Side-chain recognition between a minibinder and a CheX-like domain

The target is a chemotaxis phosphatase CheX-like domain-containing protein from a Planctomycetaceae bacterium.

Target sequence: MTATIQMPAQADVVELINDLLGLDTQAKPAQAAEICSIAEYVDGDGAAVGYMACDLASGCRLGAALTQVPAGRVDEAIKEKAIPDMLAENLGEIFNICVNLVTPEDGTRVVLGRTAHGASSPHYAELKERLDAATKVDIGMEVARYGHCTLIIAG

Its site is largely helical. The nonpolar Leu16, Leu20, Leu21, Leu66 and Ile97 lie among the acidic Asp19 and Glu93 and the polar Thr67, Asn96 and Asn100, with an adjoining loop that includes Thr103 through Arg109.

The starting design is a minibinder of 69 residues: MSRREELERLREEFEREAERMSPEVANFIRRLLDLMSKLADSDDPRGRRLFRHLLERIQEIMREALEEQ

Predicted complex (target, then binder):
Amino acid sequence: MTATIQMPAQADVVELINDLLGLDTQAKPAQAAEICSIAEYVDGDGAAVGYMACDLASGCRLGAALTQVPAGRVDEAIKEKAIPDMLAENLGEIFNICVNLVTPEDGTRVVLGRTAHGASSPHYAELKERLDAATKVDIGMEVARYGHCTLIIAG
Amino acid sequence: MSRREELERLREEFEREAERMSPEVANFIRRLLDLMSKLADSDDPRGRRLFRHLLERIQEIMREALEEQ
């Protein structure tokens, strides 16, 4: 076994998201859904050490919550089954800051690597295969004004 | 320099440039600065690491926003 990221507790994830968004965020049971967005975490040598992922609705909600994009525009993105570039950029920022949830205390450096949004995007198939092979934890939460979000953390 | 002093200097730098950014980017930076404020007195190593991460990330975001004009 060479997995080196630290798997965070649900409470730690919810607390960081709550503080980052500035919105009341409560732990909830995770909800299974088709993965839309995948982020890779890499060590100092560029080797993949873990992943974070979410479904389309969760990604749109989290991305919109970050800059308080109106919920109606989130609803349209979900209906169209595609995450708009602006929301994907915001979601990427969330993934970036979430490095701090998965960085081991032993000093191993972890940084955000590649991200993929949508099944037809570059790297999605490769990242999805690696995500599917990894050990996963599903973290569910309810974000005020935006709704339920599930983050998958894999290592 | 203390984290409080670093935060104050970063906030002053941000305020000087805020009108040259989109409202959305400026509002996002303000929220990150507020989060940094909660972490400024943290004794927790994760809090200290997050504070440093946010400081560096805000500087990068500002640089990118001003470059794009």

It meets the target with its second and third helices. Each mutant carries substitutions in the binder and is compared with the baseline, the best design up to that point. All structures and changes in binding come from computation, not measurement.

The first mutant has glycine in place of Leu32 in helix 2 and methionine in place of Arg57 in helix 3. The leucine grazes target Leu20 and Ile97, while the arginine forms a salt bridge with target Glu93. The predicted effect on affinity is strongly detrimental. No reliable bound arrangement emerges. Glycine may loosen the helix and methionine cannot pair with a carboxylate, but their shares of the loss cannot be separated.

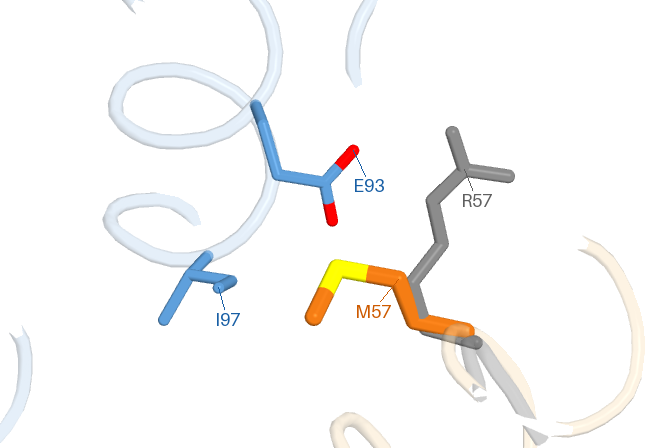
Methionine (orange) in place of Arg57 (gray), overlaid on the baseline complex near target Glu93 and Ile97 (blue). Here and below, any dashes link polar atoms that lie close in one sampled model; the text counts only contacts that most of the models share.

The second mutant has methionine in place of Leu54, a helix 3 residue resting against target Ile97. The effect of this substitution on binding is predicted to be negative. The complex cannot be modelled with confidence. Since both residues are nonpolar, the preference may concern shape, with branched leucine fitting better than a flexible, unbranched chain.

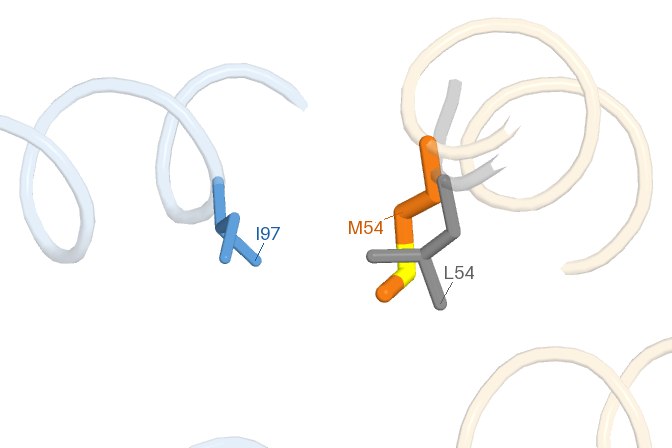
Methionine in place of Leu54, shown with target Ile97.

Next come alanine in place of Arg49 and phenylalanine in place of Arg57, both in helix 3. The first arginine lies against target Thr103, and the second pairs with Glu93. Introduced into the baseline, these substitutions produce a computed loss in binding. The binder's placement becomes uncertain. Removing two positive charges near an acidic site could be responsible, although neither substitution is tested alone.

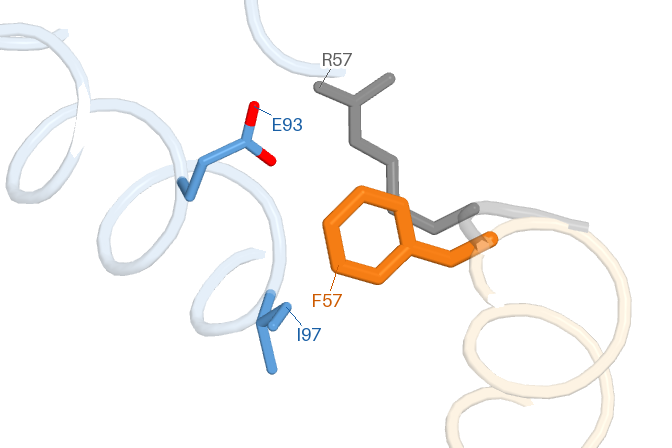
Phenylalanine in place of Arg57, with target Glu93 and Ile97.

The fourth mutant has valine in place of Leu35, which leans on target Asp19 from helix 2. With valine present, predicted binding stays about level, and the baseline is kept. Valine still reaches Asp19. Binder Phe28 and Arg31 gain contacts with target Leu20, while binder His53 and Arg57 lose packing against Asn96 and Glu93, respectively, so the shifts may cancel.

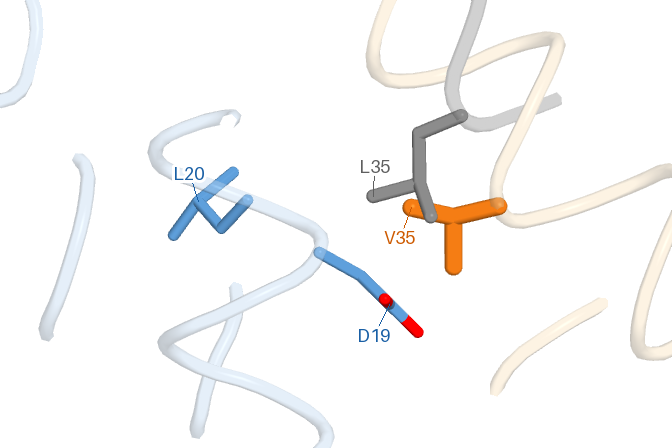
Valine in place of Leu35, with target Asp19 and Leu20.

The fifth mutant has serine in place of Arg31, a helix 2 residue that hydrogen bonds to the backbone of target Leu66. The expected effect on affinity is detrimental. There is no dependable model of the new contacts, but serine is probably too short to reach a backbone carbonyl that arginine can serve.

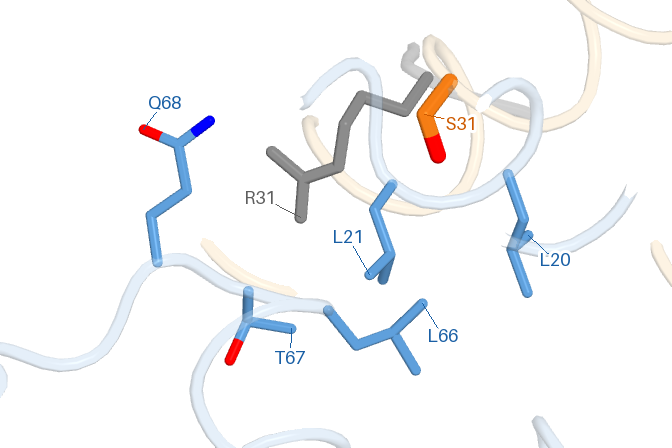
Serine in place of Arg31, with target Leu20, Leu21, Leu66, Thr67 and Gln68.

The sixth mutant puts lysine in place of both Arg31 and Leu54, which respectively bond to the backbone of target Leu66 and touch target Ile97. The effect of the pair on modelled binding is strongly negative. No convincing complex is found. A charge against nonpolar Ile97 is likely to be costly, and lysine may also imitate arginine's hydrogen bonding poorly; either could dominate.

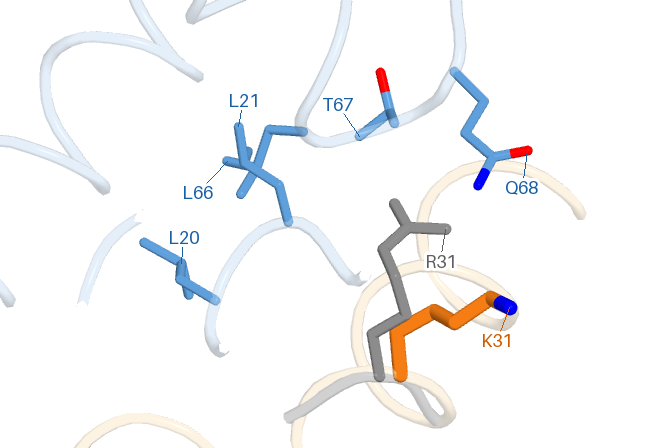
Lysine in place of Arg31, overlaid on the baseline complex near target Leu20, Leu21, Leu66, Thr67 and Gln68.

The seventh mutant has methionine in place of Leu35, the neighbor of target Asp19. Introduced into the baseline, it produces a predicted gain in binding and is carried forward. Met35 touches both Asp19 and target Leu20, suggesting that its longer chain reaches additional nonpolar surface. Binder Phe28 and Arg31 also gain contacts with Leu20, but they do so in the neutral valine mutant too, so those contacts alone seem insufficient.

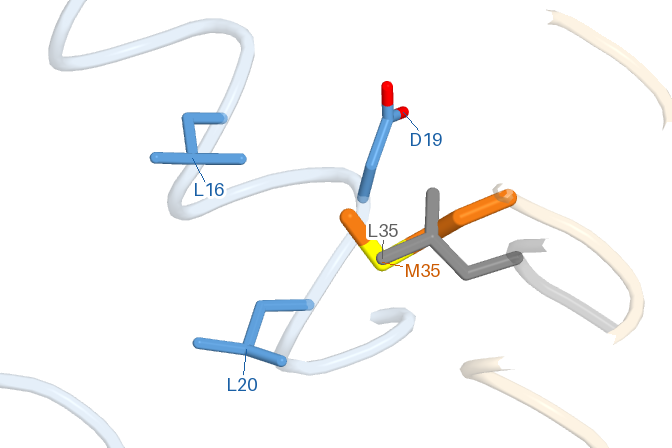
Methionine in place of Leu35, with target Leu16, Asp19 and Leu20.

The eighth mutant has valine in place of Arg31 and glutamate in place of Arg49. Arg31 now bonds to the backbones of target Leu20 and Leu66 and lies along Leu21, while Arg49 touches target Thr103. With both substitutions present, computed binding falls sharply. The binder sits differently, with Val31 just brushing target Ile97 and Glu49 against target Thr67. Lost backbone bonds, a charge reversal near an acidic surface, or both may explain the move.

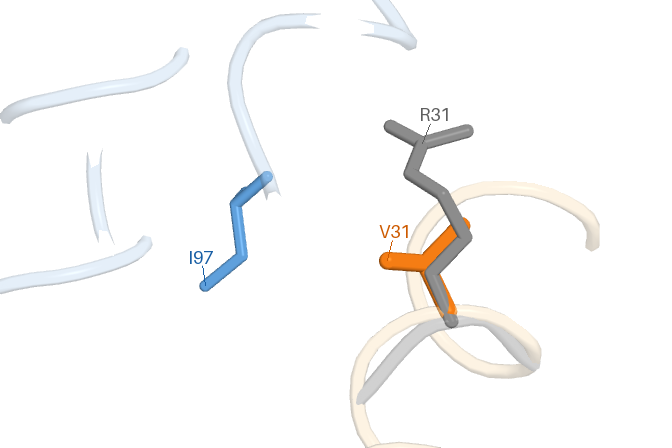
Valine in place of Arg31, with the baseline binder overlaid on the mutant complex near target Ile97.

The ninth mutant alters helix 2 with histidine in place of Glu24 and valine in place of Lys38. The glutamate scarcely meets target Thr67, whereas the lysine forms a salt bridge with target Asp19. The predicted effect on affinity is detrimental. His24 settles against Thr67, but Val38 has no lasting target contact. The missing salt bridge is a plausible cause, though histidine may contribute.

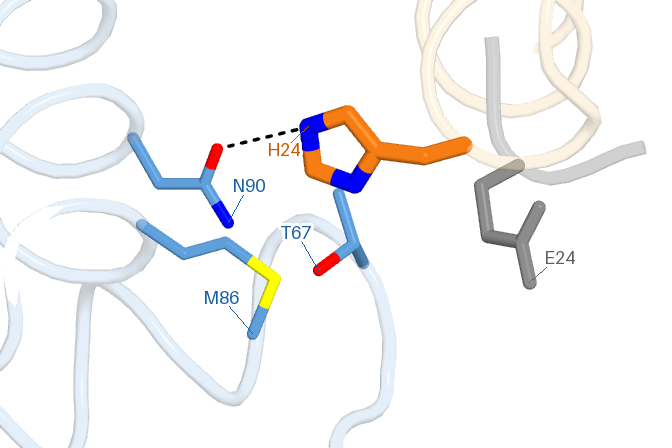
Histidine in place of Glu24, with target Thr67, Met86 and Asn90.

The tenth mutant has glutamine in place of Phe28, whose ring extends from helix 2 to target Leu20, Leu66 and Glu93. The effect of this substitution on binding is computed to be strongly negative. The binder adopts another position, in which Gln28 touches and hydrogen bonds to target Asp19. A polar amide apparently cannot replace the broad nonpolar surface that the ring offers the two leucines.

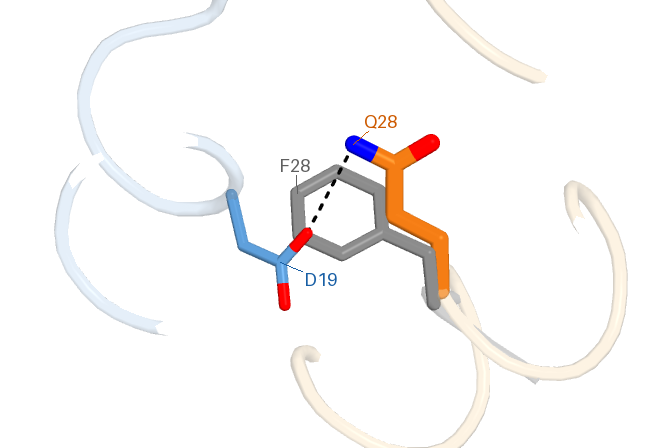
Glutamine in place of Phe28, with the baseline binder overlaid on the mutant complex near target Asp19.

The eleventh mutant alters helix 3 with phenylalanine in place of Leu50 and lysine in place of Ile61. The leucine rests on target Asn100, and the isoleucine only skims target Glu93. Introduced into the baseline, the pair produces a large gain in predicted binding, and both are retained. Phe50 spans target Leu16, Ile97 and Asn100, and Lys61 forms a salt bridge with Glu93. Binder Leu32 gains packing against Ile97 as binder His53 loses it. Wider nonpolar coverage and a matched charge may both help.

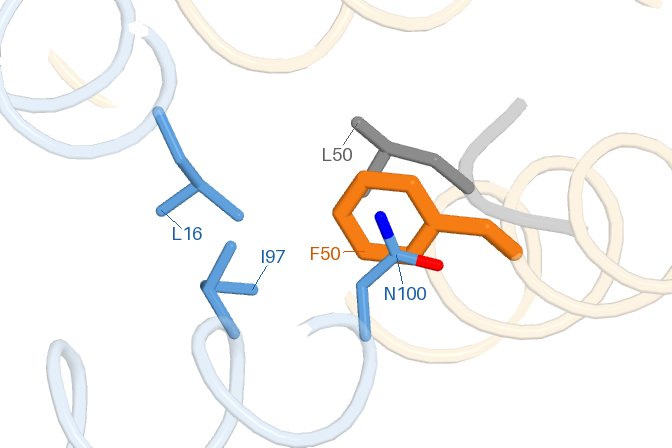
Phenylalanine in place of Leu50, with target Leu16, Ile97 and Asn100.

The twelfth mutant has lysine in place of Leu32, now seated against target Ile97, and histidine in place of Arg57, still paired with target Glu93. With these residues present, modelled binding falls steeply. The bound geometry is unresolved. Lysine would bring charge to a nonpolar contact, and the shorter, mostly neutral histidine would probably lose the salt bridge.

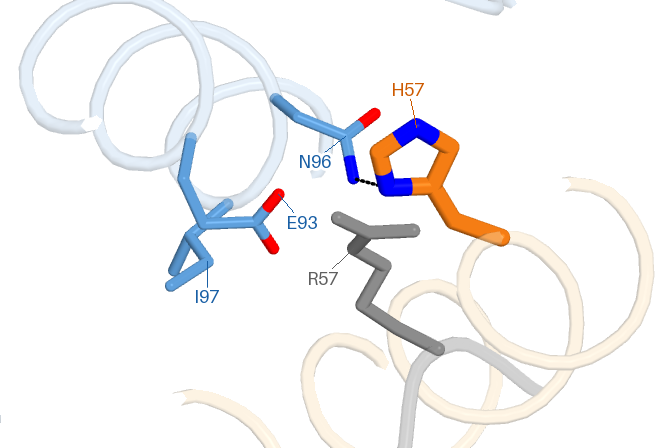
Histidine in place of Arg57, with target Glu93, Asn96 and Ile97.

The thirteenth mutant has lysine in place of Phe28, which still contacts target Leu20, Leu66 and Glu93. The expected effect on affinity is severely detrimental. No trustworthy arrangement results, even though lysine could in principle pair with Glu93. Together with the glutamine mutant, this suggests that covering the leucines matters more here than supplying a polar partner.

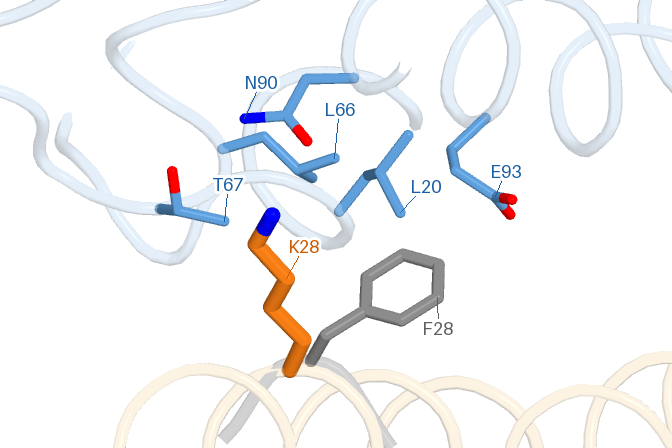
Lysine in place of Phe28, overlaid on the baseline complex near target Leu20, Leu66, Thr67, Asn90 and Glu93.

The fourteenth mutant has tyrosine in place of Arg46 and glutamine in place of Arg57. In this baseline Arg46, early in helix 3, lies against target Asn100 and Thr103, and Arg57 pairs with target Glu93. The effect on predicted binding is strongly negative. Tyr46 keeps only Thr103, while Gln57 bonds to target Asn96 and touches Ile97. Binder His53 loses its hydrogen bond to Asn96, and binder Phe28 leaves Glu93. Competition for Asn96 and the removal of two positive charges are possible causes.

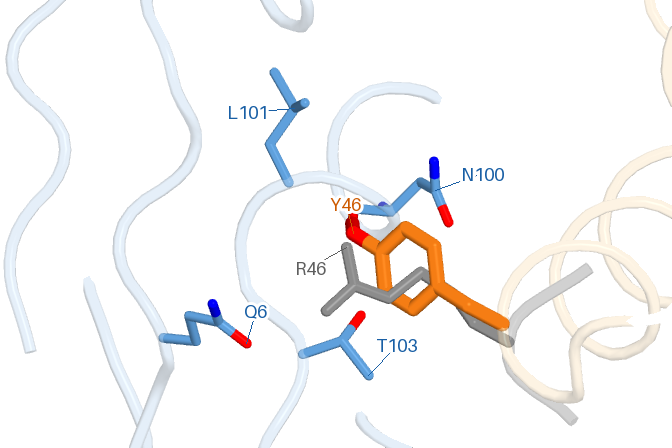
Tyrosine in place of Arg46, with target Gln6, Asn100, Leu101 and Thr103.

The fifteenth mutant has lysine in place of Arg46, beside target Asn100 and Thr103, and phenylalanine in place of Arg57, opposite target Glu93. Introduced into the baseline, they produce a computed gain in binding and are carried forward. Lys46 bonds to the backbones of Asn100 and Thr103 and forms a salt bridge with target Glu105. Phe57 covers target Glu93, Asn96 and Ile97. These contacts apparently outweigh binder Phe28 leaving Glu93 and binder Glu64 approaching that like charge. Phe57 also occurs in the unfavorable third mutant; it may fare differently here because Lys61 now partners Glu93, or because its companion substitution differs.

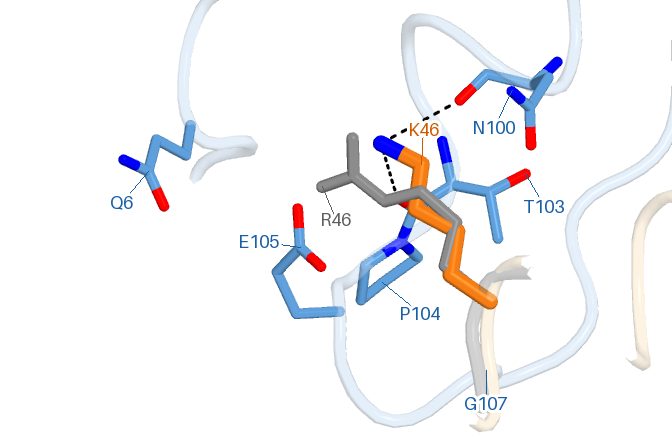
Lysine in place of Arg46, with target Gln6, Asn100, Thr103, Pro104, Glu105 and Gly107.

The sixteenth mutant has alanine in place of Glu24, which now rests against target Thr67. With alanine present, predicted binding stays about level, and the baseline is unchanged. Ala24 keeps the Thr67 contact and binder Phe28 regains target Glu93, suggesting that the carboxylate at position 24 contributes little overall.

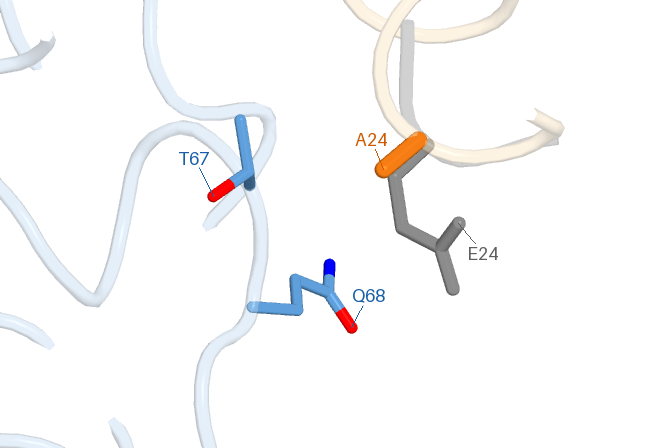
Alanine in place of Glu24, with target Thr67 and Gln68.

The best design overall is the fifteenth mutant, which differs from the start by Met35, Lys46, Phe50, Phe57 and Lys61. Its interface is modelled with confidence, and its predicted binding is far better than that of the starting design.

Final sequence: MSRREELERLREEFEREAERMSPEVANFIRRLLDMMSKLADSDDPKGRRFFRHLLEFIQEKMREALEEQ

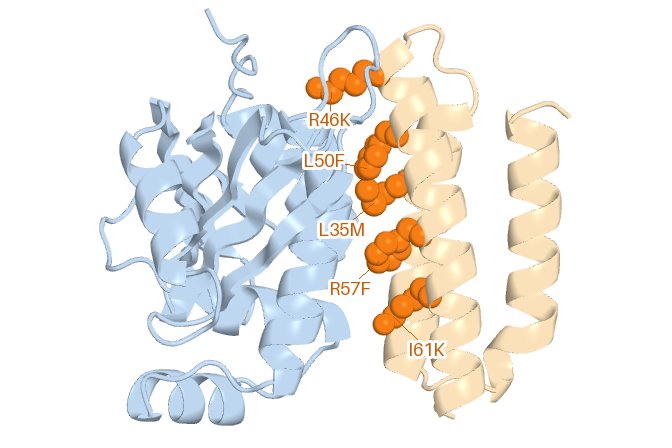
The final complex, with the target pale blue, the binder pale orange and side chains that differ from the start as orange spheres.

The predictions favor a binder that covers the target's nonpolar residues and places positive charges by its acids. On helix 2, the clearest preferences are for Phe28 against target Leu20 and Leu66, and for the long hydrogen bond donor Arg31 at their backbones. Methionine is preferred to leucine or valine at position 35. Leu32 against target Ile97 and Lys38 opposite target Asp19 also appear worth keeping, though that evidence comes from double mutants. Position 24 accepts either glutamate or alanine.

On helix 3, the favored arrangement surrounds target Ile97 with Leu54 and aromatic rings at positions 50 and 57, while His53 bonds to target Asn96. Lysines at 46 and 61 meet target Glu105 and Glu93. Each ring arrives together with a lysine, so these are supported as pairs. The predictions argue against polar or charged residues at 28, short side chains at 31 and methionine at 54. Less directly, they discourage glycine at 32, lysine at 32 or 54, and removing a salt bridge without leaving the target's acid another partner.